The target is an RDD family protein from Oceanobacillus, with the sequence: MHDITKKRVKAYLIDLAVSTTVSLITESLLQKKFKSPAYYNLVHPTLIQWSLEYAQLKCEGRTLGYKQAGLKLESTNGEKLTSSQILKRMAYRDSIGAFSYFKNREKFEGPSGSQFPYERSAGVKVREV

The starting binder is a nanobody (VHH), with the sequence: QVQLQESGGGLVQAGGSLRLSCTASGRTFSTSAMGWFRQAPGKEREFVATVLWSGTPMDYADSVKGRFTISRDNAKNTVYLQMNSLKPEDTAVYYCAAKPGLGLPLGPFGLYWGQGTQVTVSS

Here is the predicted structure of the unmutated complex.
Amino acid sequence: MHDITKKRVKAYLIDLAVSTTVSLITESLLQKKFKSPAYYNLVHPTLIQWSLEYAQLKCEGRTLGYKQAGLKLESTNGEKLTSSQILKRMAYRDSIGAFSYFKNREKFEGPSGSQFPYERSAGVKVREV
Amino acid sequence: QVQLQESGGGLVQAGGSLRLSCTASGRTFSTSAMGWFRQAPGKEREFVATVLWSGTPMDYADSVKGRFTISRDNAKNTVYLQMNSLKPEDTAVYYCAAKPGLGLPLGPFGLYWGQGTQVTVSS
Repeated sequence: MHDITKKRVKAYLIDLAVSTTVSLITESLLQKKFKSPAYYNLVHPTLIQWSLEYAQLKCEGRTLGYKQAGLKLESTNGEKLTSSQILKRMAYRDSIGAFSYFKNREKFEGPSGSQFPYERSAGVKVREV
Repeated sequence: QVQLQESGGGLVQAGGSLRLSCTASGRTFSTSAMGWFRQAPGKEREFVATVLWSGTPMDYADSVKGRFTISRDNAKNTVYLQMNSLKPEDTAVYYCAAKPGLGLPLGPFGLYWGQGTQVTVSS
């Protein structure tokens, strides 16, 4: 496992803790007016996670977990990250990403660990800072 | 929890066809993707095909392109693998896999797995 991949795992765990905390707080507030166990169990956590991830990446190319782990998401063409690149990365990761991992574990990280398959598809890379 | 149950395996002559089915049950709001893997005796598990929740096939292994077709019926929470022009090298245990949809973290690369169904292609 590349050192950058270890940093990605650290960042993932930090971002998970943040999104879970925000999800629980916002759920507590929303349940005062909207009561749907299906929504809070199946939709709300992912909606919070994606919203937080999108906003942070669009703003700085770094989630809080990325900042703590010394990582940054960048476009491979040297330009600013676009909304399309960010959304495409999230959609691929959370749909077929696991199938890509199990399809070819040896090539999943690539030569350097800077581009997983869903990052190659979206035209982005993760860099150490 | 999501449970996956495969069916449709069996013995078939080379050149024949089989249709595998896999039904998802449990606390599934939806699955964002479903797919098939296979494991032949003495070999590592091999990717076969993946389909999105929309029914759009996303990928096939090169060894099965043109012969296998993946599809799904969301009303039945079922994915299908139509296997045509079967060859003896397609003999394997076929495993259904599913990525849960919104709301349930399984880890970034977690899948639910079925218990497998045996497909044997005789020459």

The site is helical. The nanobody gathers A33, F37, T50, A97 and L111 around target F99, while its F109 lies among several other aromatic residues of the target. Polar contacts include a salt bridge from binder D59 to target K103 and backbone hydrogen bonds from binder G103 to target L42 and T46. Numbering runs sequentially along each chain, without an antibody scheme, and all replacements are in the binder. Every structure here is a computed model, and every outcome is a prediction drawn from such models rather than a measurement.

The first step, D59E/F109Y, is predicted to weaken binding greatly. Originally, D59 in CDR2 pairs with target K103, and F109 in CDR3 contacts target G97, A98, Y101, F108, F116 and Y118. Glutamate keeps the charge but lengthens the side chain, and tyrosine brings a hydroxyl into largely nonpolar surroundings. Either could spoil a close fit, but the variant cannot be placed reliably on the target.

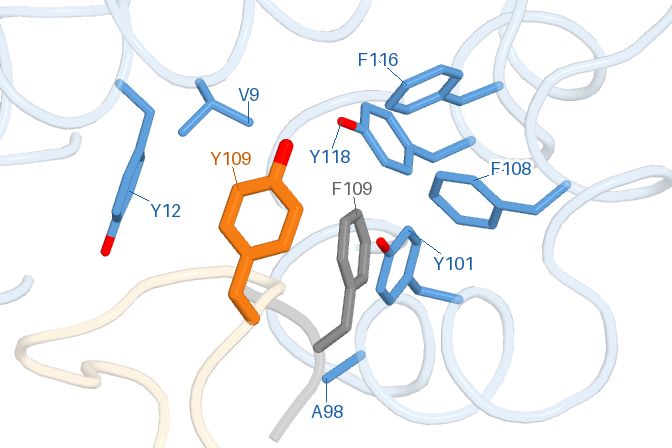
F109Y is shown with the old side chain in gray, the new one in orange, and target residues including Y12, Y101, F108 and Y118 in blue. Only one of the repeated predictions is pictured each time, with dashes for its possible hydrogen bonds; the discussion ignores those that don't recur across predictions.

With L52K, predicted affinity falls far below that of the starting design. L52 in CDR2 only grazes target S95 and I96, and the lysine variant has no convincing bound arrangement. The cost may come from putting a charge beside the nonpolar I96.

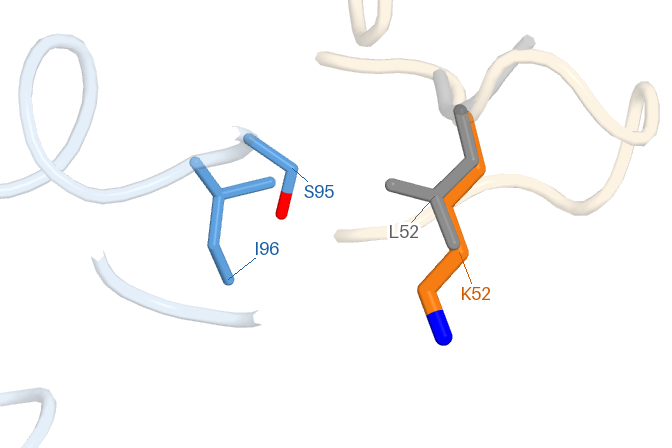
L52K is overlaid on the earlier pose beside target S95 and I96.

A98L in CDR3 is predicted to impair binding severely. The binder's alanine makes only marginal contact with target F99, and the leucine variant yields no dependable complex. There may be too little room for a branched side chain, either against the target or within the nanobody.

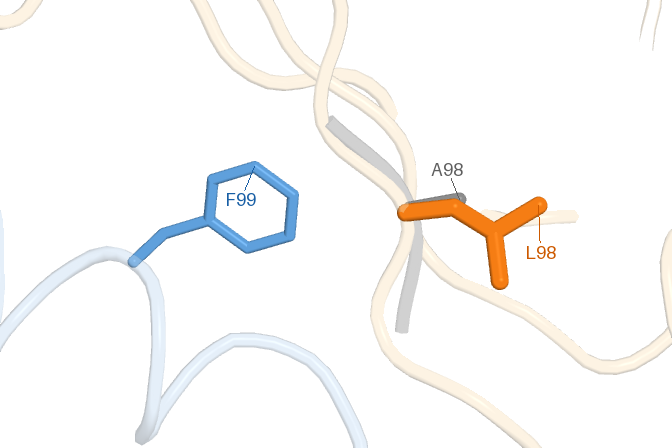
A98L is superimposed on the earlier pose next to target F99.

Predicted affinity is much lower for P108H/L111A. In the starting CDR3, P108 rests against target Y12, and L111 covers target A98, F99 and F102. Alanine removes much of that hydrophobic cover, while histidine gives up proline's backbone constraint. The variant's position is uncertain, and the two effects cannot be separated.

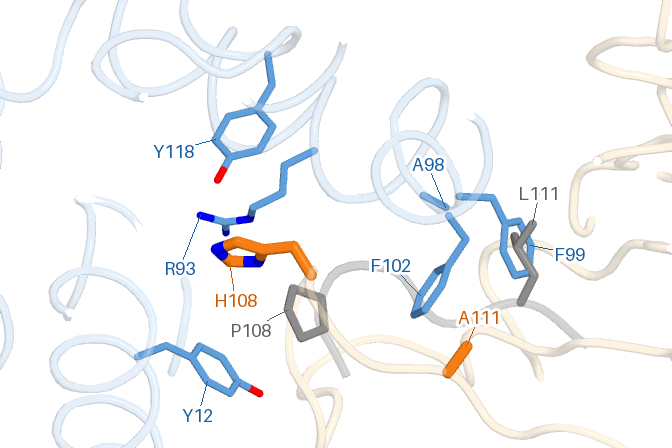
P108H/L111A is shown with target residues including Y12, A98, F99 and F102.

The step G103V/G107V leaves predicted affinity about the same. Binder G103 loses its hydrogen bonds to target L42 and T46, and neither valine keeps a consistent contact. The backbone of binder P105 gains a hydrogen bond to target Y12, which may compensate. The starting nanobody remains the best design so far.

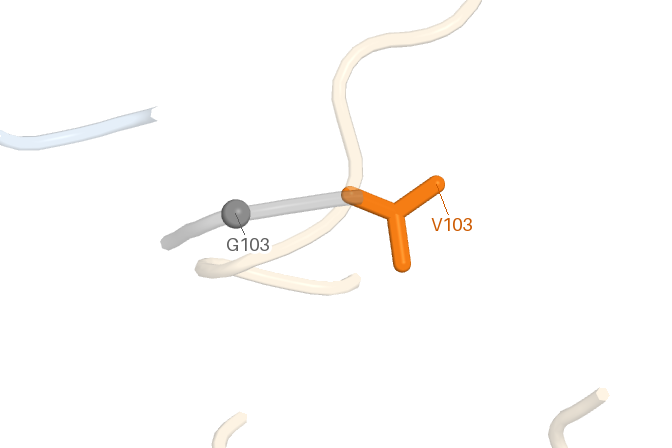
G103V is shown with the old binder laid onto the new pose and no target residue near enough to draw.

S54T/G107K is predicted to strengthen binding, and both replacements are carried forward. Neither T54 in CDR2 nor K107 in CDR3 holds a steady contact with the target, and their predecessors made little or none. Elsewhere, binder L52 settles against target I96 and the P105 backbone bonds to target Y12, while binder F29 leaves target L42. The benefit may be indirect, through loop conformation, and cannot be assigned to either replacement.

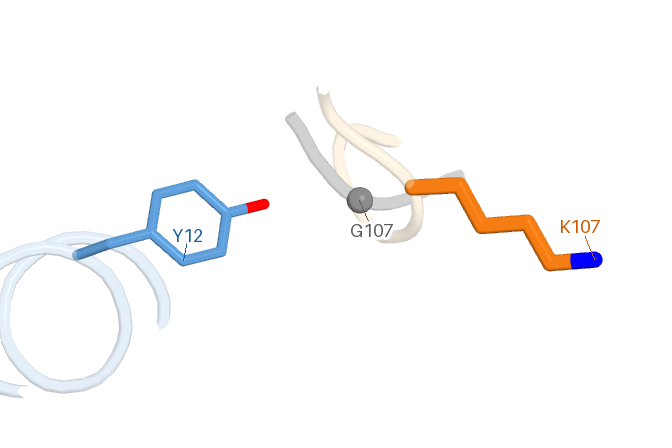
G107K is shown near target Y12.

On this new background, K99L/P105D sharply lowers predicted affinity. Before the change, binder K99 lies against target D94 and S95, and P105 touches target L16 as well as bonding to Y12. Leucine removes a positive charge beside an acidic residue, and aspartate introduces a negative one near a hydrophobic residue. Both are plausible penalties, though no reliable model of this complex emerges.

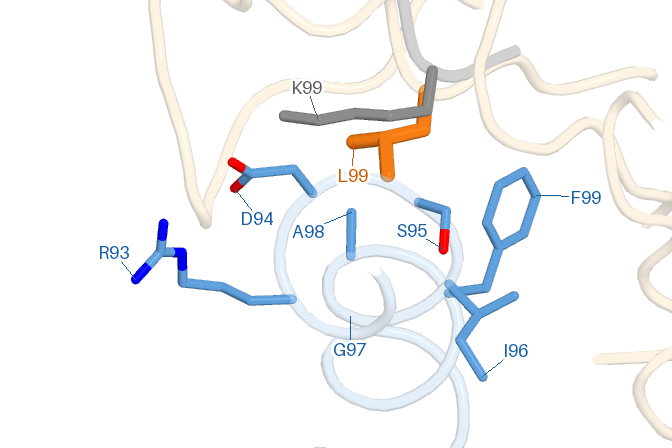
K99L is overlaid on the earlier pose along target residues R93 to F99.

Predicted affinity rises with M58W. Methionine at this CDR2 position contacts only target I96, whereas tryptophan also reaches target Y92 and S121, and binder T50 gains contact with I96. The broad indole ring probably covers surface that the slender methionine leaves open. As the sole replacement, it can be credited with the gain, and W58 joins the best design so far.

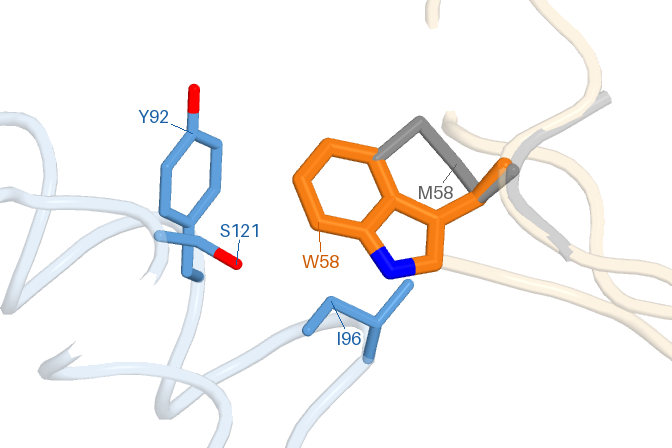
M58W is shown with target Y92, I96 and S121.

L102R makes little difference to predicted affinity. The CDR3 leucine contacts target L42, T46 and W50; arginine keeps L42, reaches P45 and donates a hydrogen bond to the backbone of target N41. Meanwhile, binder G103 loses its bond to target T46. Gains and losses appear to balance, and leucine is retained.

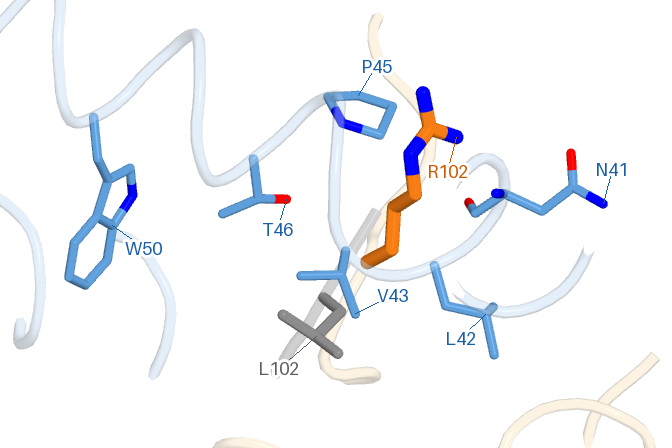
L102R is shown among target N41, L42, V43, P45, T46 and W50.

For P105W/F109L, predicted affinity is essentially unchanged, and the pair is not kept. Binder L109 still touches target Y101 and F108 but no longer G97, A98 or Y118. W105 preserves the backbone bond to target Y12 and adds contact with L16 and P45, while binder L104 reaches target W50 and D94. New packing along one part of CDR3 may offset the loss at another.

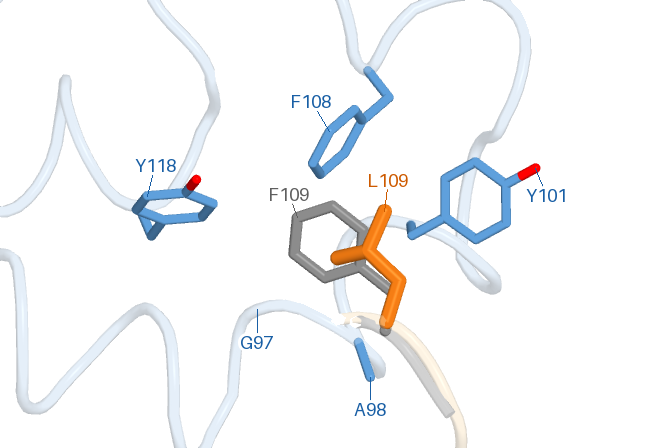
F109L is shown with target G97, A98, Y101, F108 and Y118.

L106G/P108D is predicted to weaken binding considerably. Binder L106 lightly brushes target Y12 and L16, and P108 leans on Y12, but neither new residue maintains a contact. The losses spread, separating binder T50 from target I96, K99 from target D94, and F109 from target G97. A more flexible, more polar loop may seat less well as a whole.

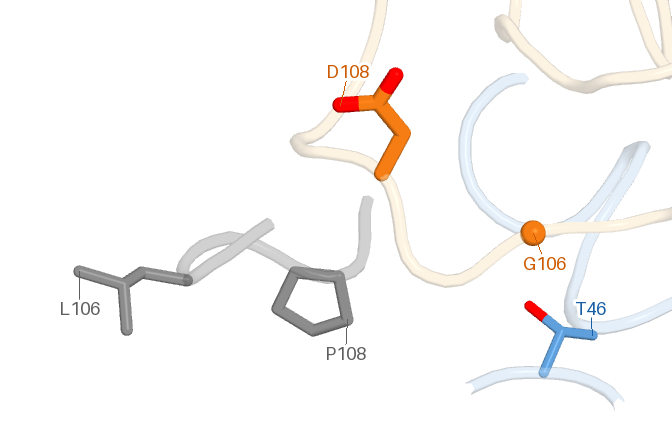
L106G/P108D is shown with target T46, with the old binder laid onto the new pose.

Predicted affinity holds roughly level with R27N/L102I. In CDR1, asparagine loses the arginine's faint contact with target L42. Binder I102 keeps target L42 and T46 but not W50, and the bond from binder G103 to T46 disappears. These particular contacts seem dispensable, and neither replacement is adopted.

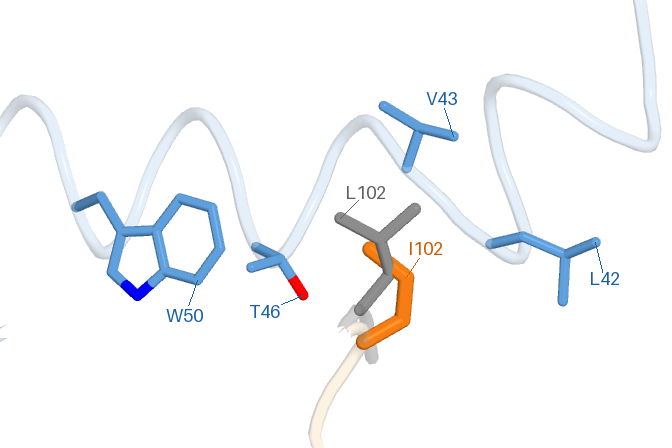
L102I is shown beside target L42, V43, T46 and W50.

The CDR1 pair S32R/G35R brings a steep fall in predicted affinity. Binder S32 bonds to the backbone of target D94 and contacts S95, while G35 lies just within reach of target F99. Two long, charged side chains probably do not fit where such small residues sit, although the variant gives no trustworthy complex in which to check this.

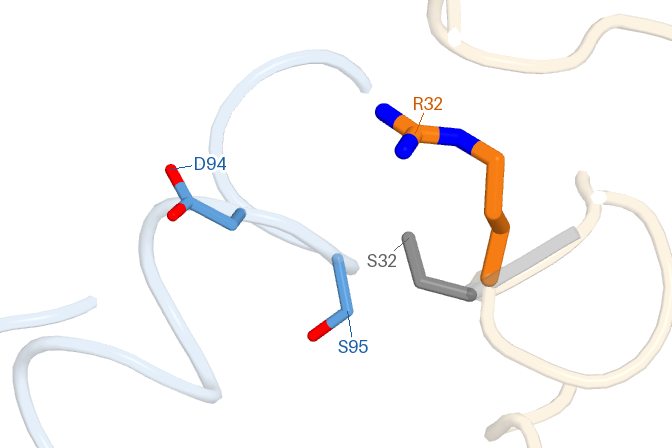
S32R is superimposed on the earlier pose beside target D94 and S95.

G35M alone is predicted to impair binding greatly. The glycine's slight contact with target F99 gives way to a model with no well-defined binding position. Since methionine is uncharged, bulk is the simplest explanation that covers both replacements tried at binder position 35.

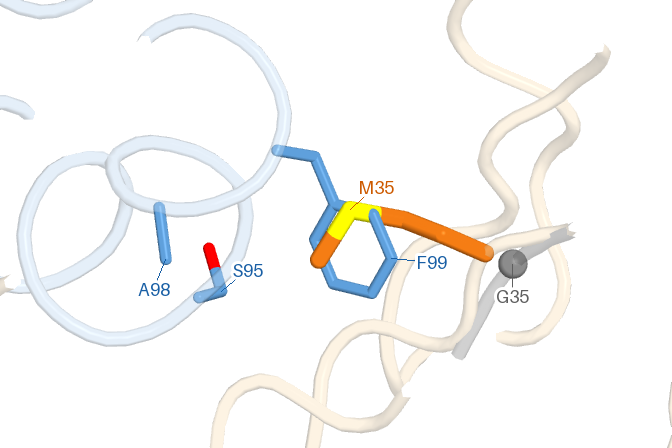
G35M is overlaid on the earlier pose near target S95, A98 and F99.

With F29W/W58M, predicted affinity is lower. In the best design so far, binder F29 touches target L42 and V43, whereas W29 keeps only V43. Returning to M58 gives up target Y92 and S121, and the contact of binder T50 with target I96 also goes. This agrees with the earlier benefit of W58, though W29 may share responsibility.

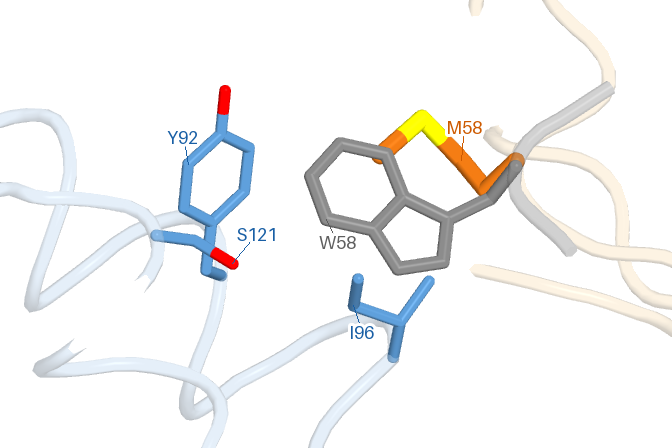
W58M is shown with target Y92, I96 and S121.

G101T/L104M is predicted to improve binding, and the variant becomes the best design so far. Where binder G101 scarcely reaches target W50, threonine fits against W50, D94 and S95. Binder position 104 trades packing against target P45 for a glancing contact with T46. The hydrogen bond to the target D94 backbone passes from binder S32 to K99, and binder R27 and L106 gain contacts with target L42 and L16, respectively. The contacts suggest that threonine fills a gap, but this step does not isolate its contribution.

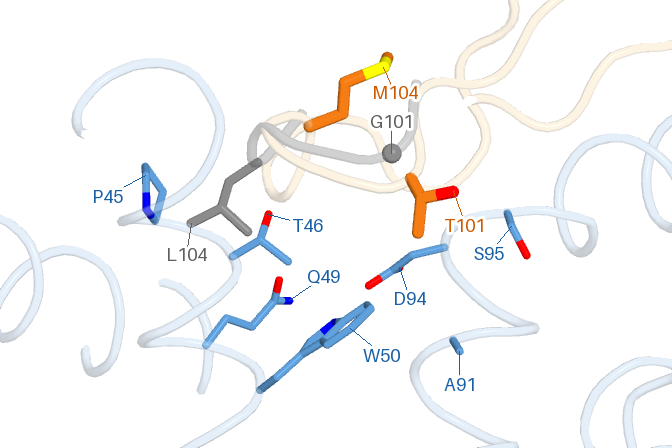
G101T/L104M is shown with target residues including P45, T46, W50, D94 and S95.

Predicted affinity falls with T50Y/P105N. Binder Y50 adds target I96 to the threonine's contact with F99, and N105 keeps the backbone bond to target Y12 while adding a bond to D94. However, binder R27 leaves target L42, W53 leaves target S95, and the bond to the D94 backbone shifts from binder K99 to T101. The contacts do not clearly explain the decline, and the pair is set aside.

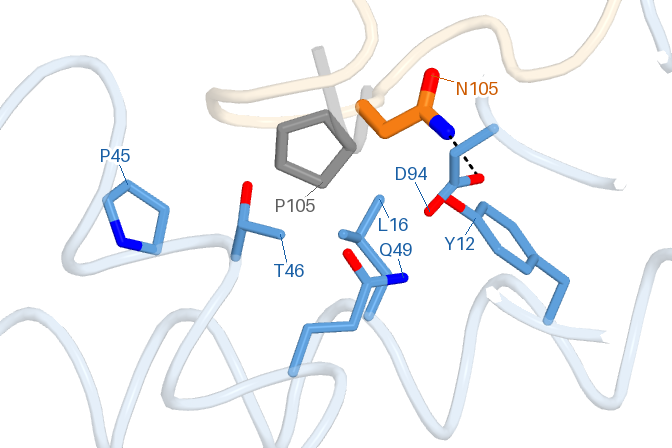
P105N is shown with target residues including Y12, L16 and D94.

T101G/P105G is predicted to weaken binding greatly. Glycine at binder position 101 loses the packing against target W50, D94 and S95, although G105 retains the backbone bond to target Y12. Binder S32 takes back the D94 backbone bond from K99, and G103 loses its bond to target L42. Lost packing and the flexibility of two added glycines may both contribute.

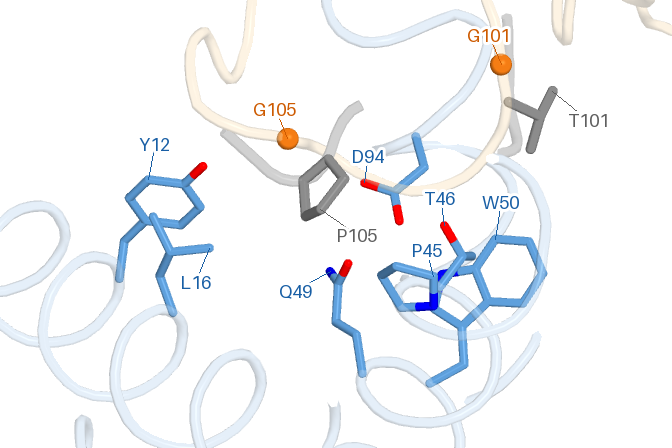
T101G/P105G is shown with target residues including Y12, L16, W50 and D94.

The best design overall carries S54T/M58W/G101T/L104M/G107K. Its interface is modelled with confidence, and its predicted affinity is far higher than that of the starting nanobody.

Its sequence is: QVQLQESGGGLVQAGGSLRLSCTASGRTFSTSAMGWFRQAPGKEREFVATVLWTGTPWDYADSVKGRFTISRDNAKNTVYLQMNSLKPEDTAVYYCAAKPTLGMPLKPFGLYWGQGTQVTVSS

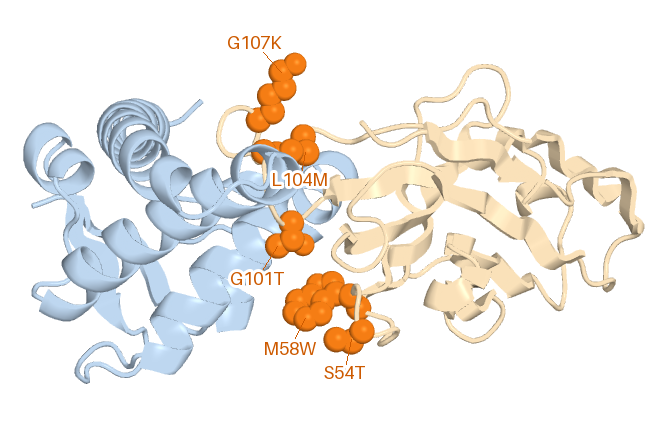
The whole final complex is shown with the target in pale blue, the binder in pale orange, and side chains that differ from the start as orange spheres.

The predictions favor a binder that encloses target F99 and F102 in a close-fitting, mostly nonpolar surface, supplied here by A33, F37, T50, A97 and L111, with small residues kept at nearby binder positions 35 and 98. Around this core, the best-supported addition is tryptophan at binder position 58, spanning target Y92, I96 and S121. The favored design also sets a compact threonine at 101 against target W50, D94 and S95, and phenylalanine at 109 among target Y101, F108 and Y118. It matches charges by placing binder D59 at target K103 and binder K99 beside target D94, and its CDR3 backbone bonds to target Y12, L42 and T46. Evidence for these latter preferences comes from paired replacements and is less specific.

Binder position 102 tolerates both branched nonpolar side chains and arginine. The predictions argue against bulk at 35 and 98, lysine at 52, and combinations that strip nonpolar side chains from 106, 108 and 111 or add glycines to CDR3. They favor extending the packing around the core while preserving its fit, since extra contacts alone do not ensure higher predicted affinity.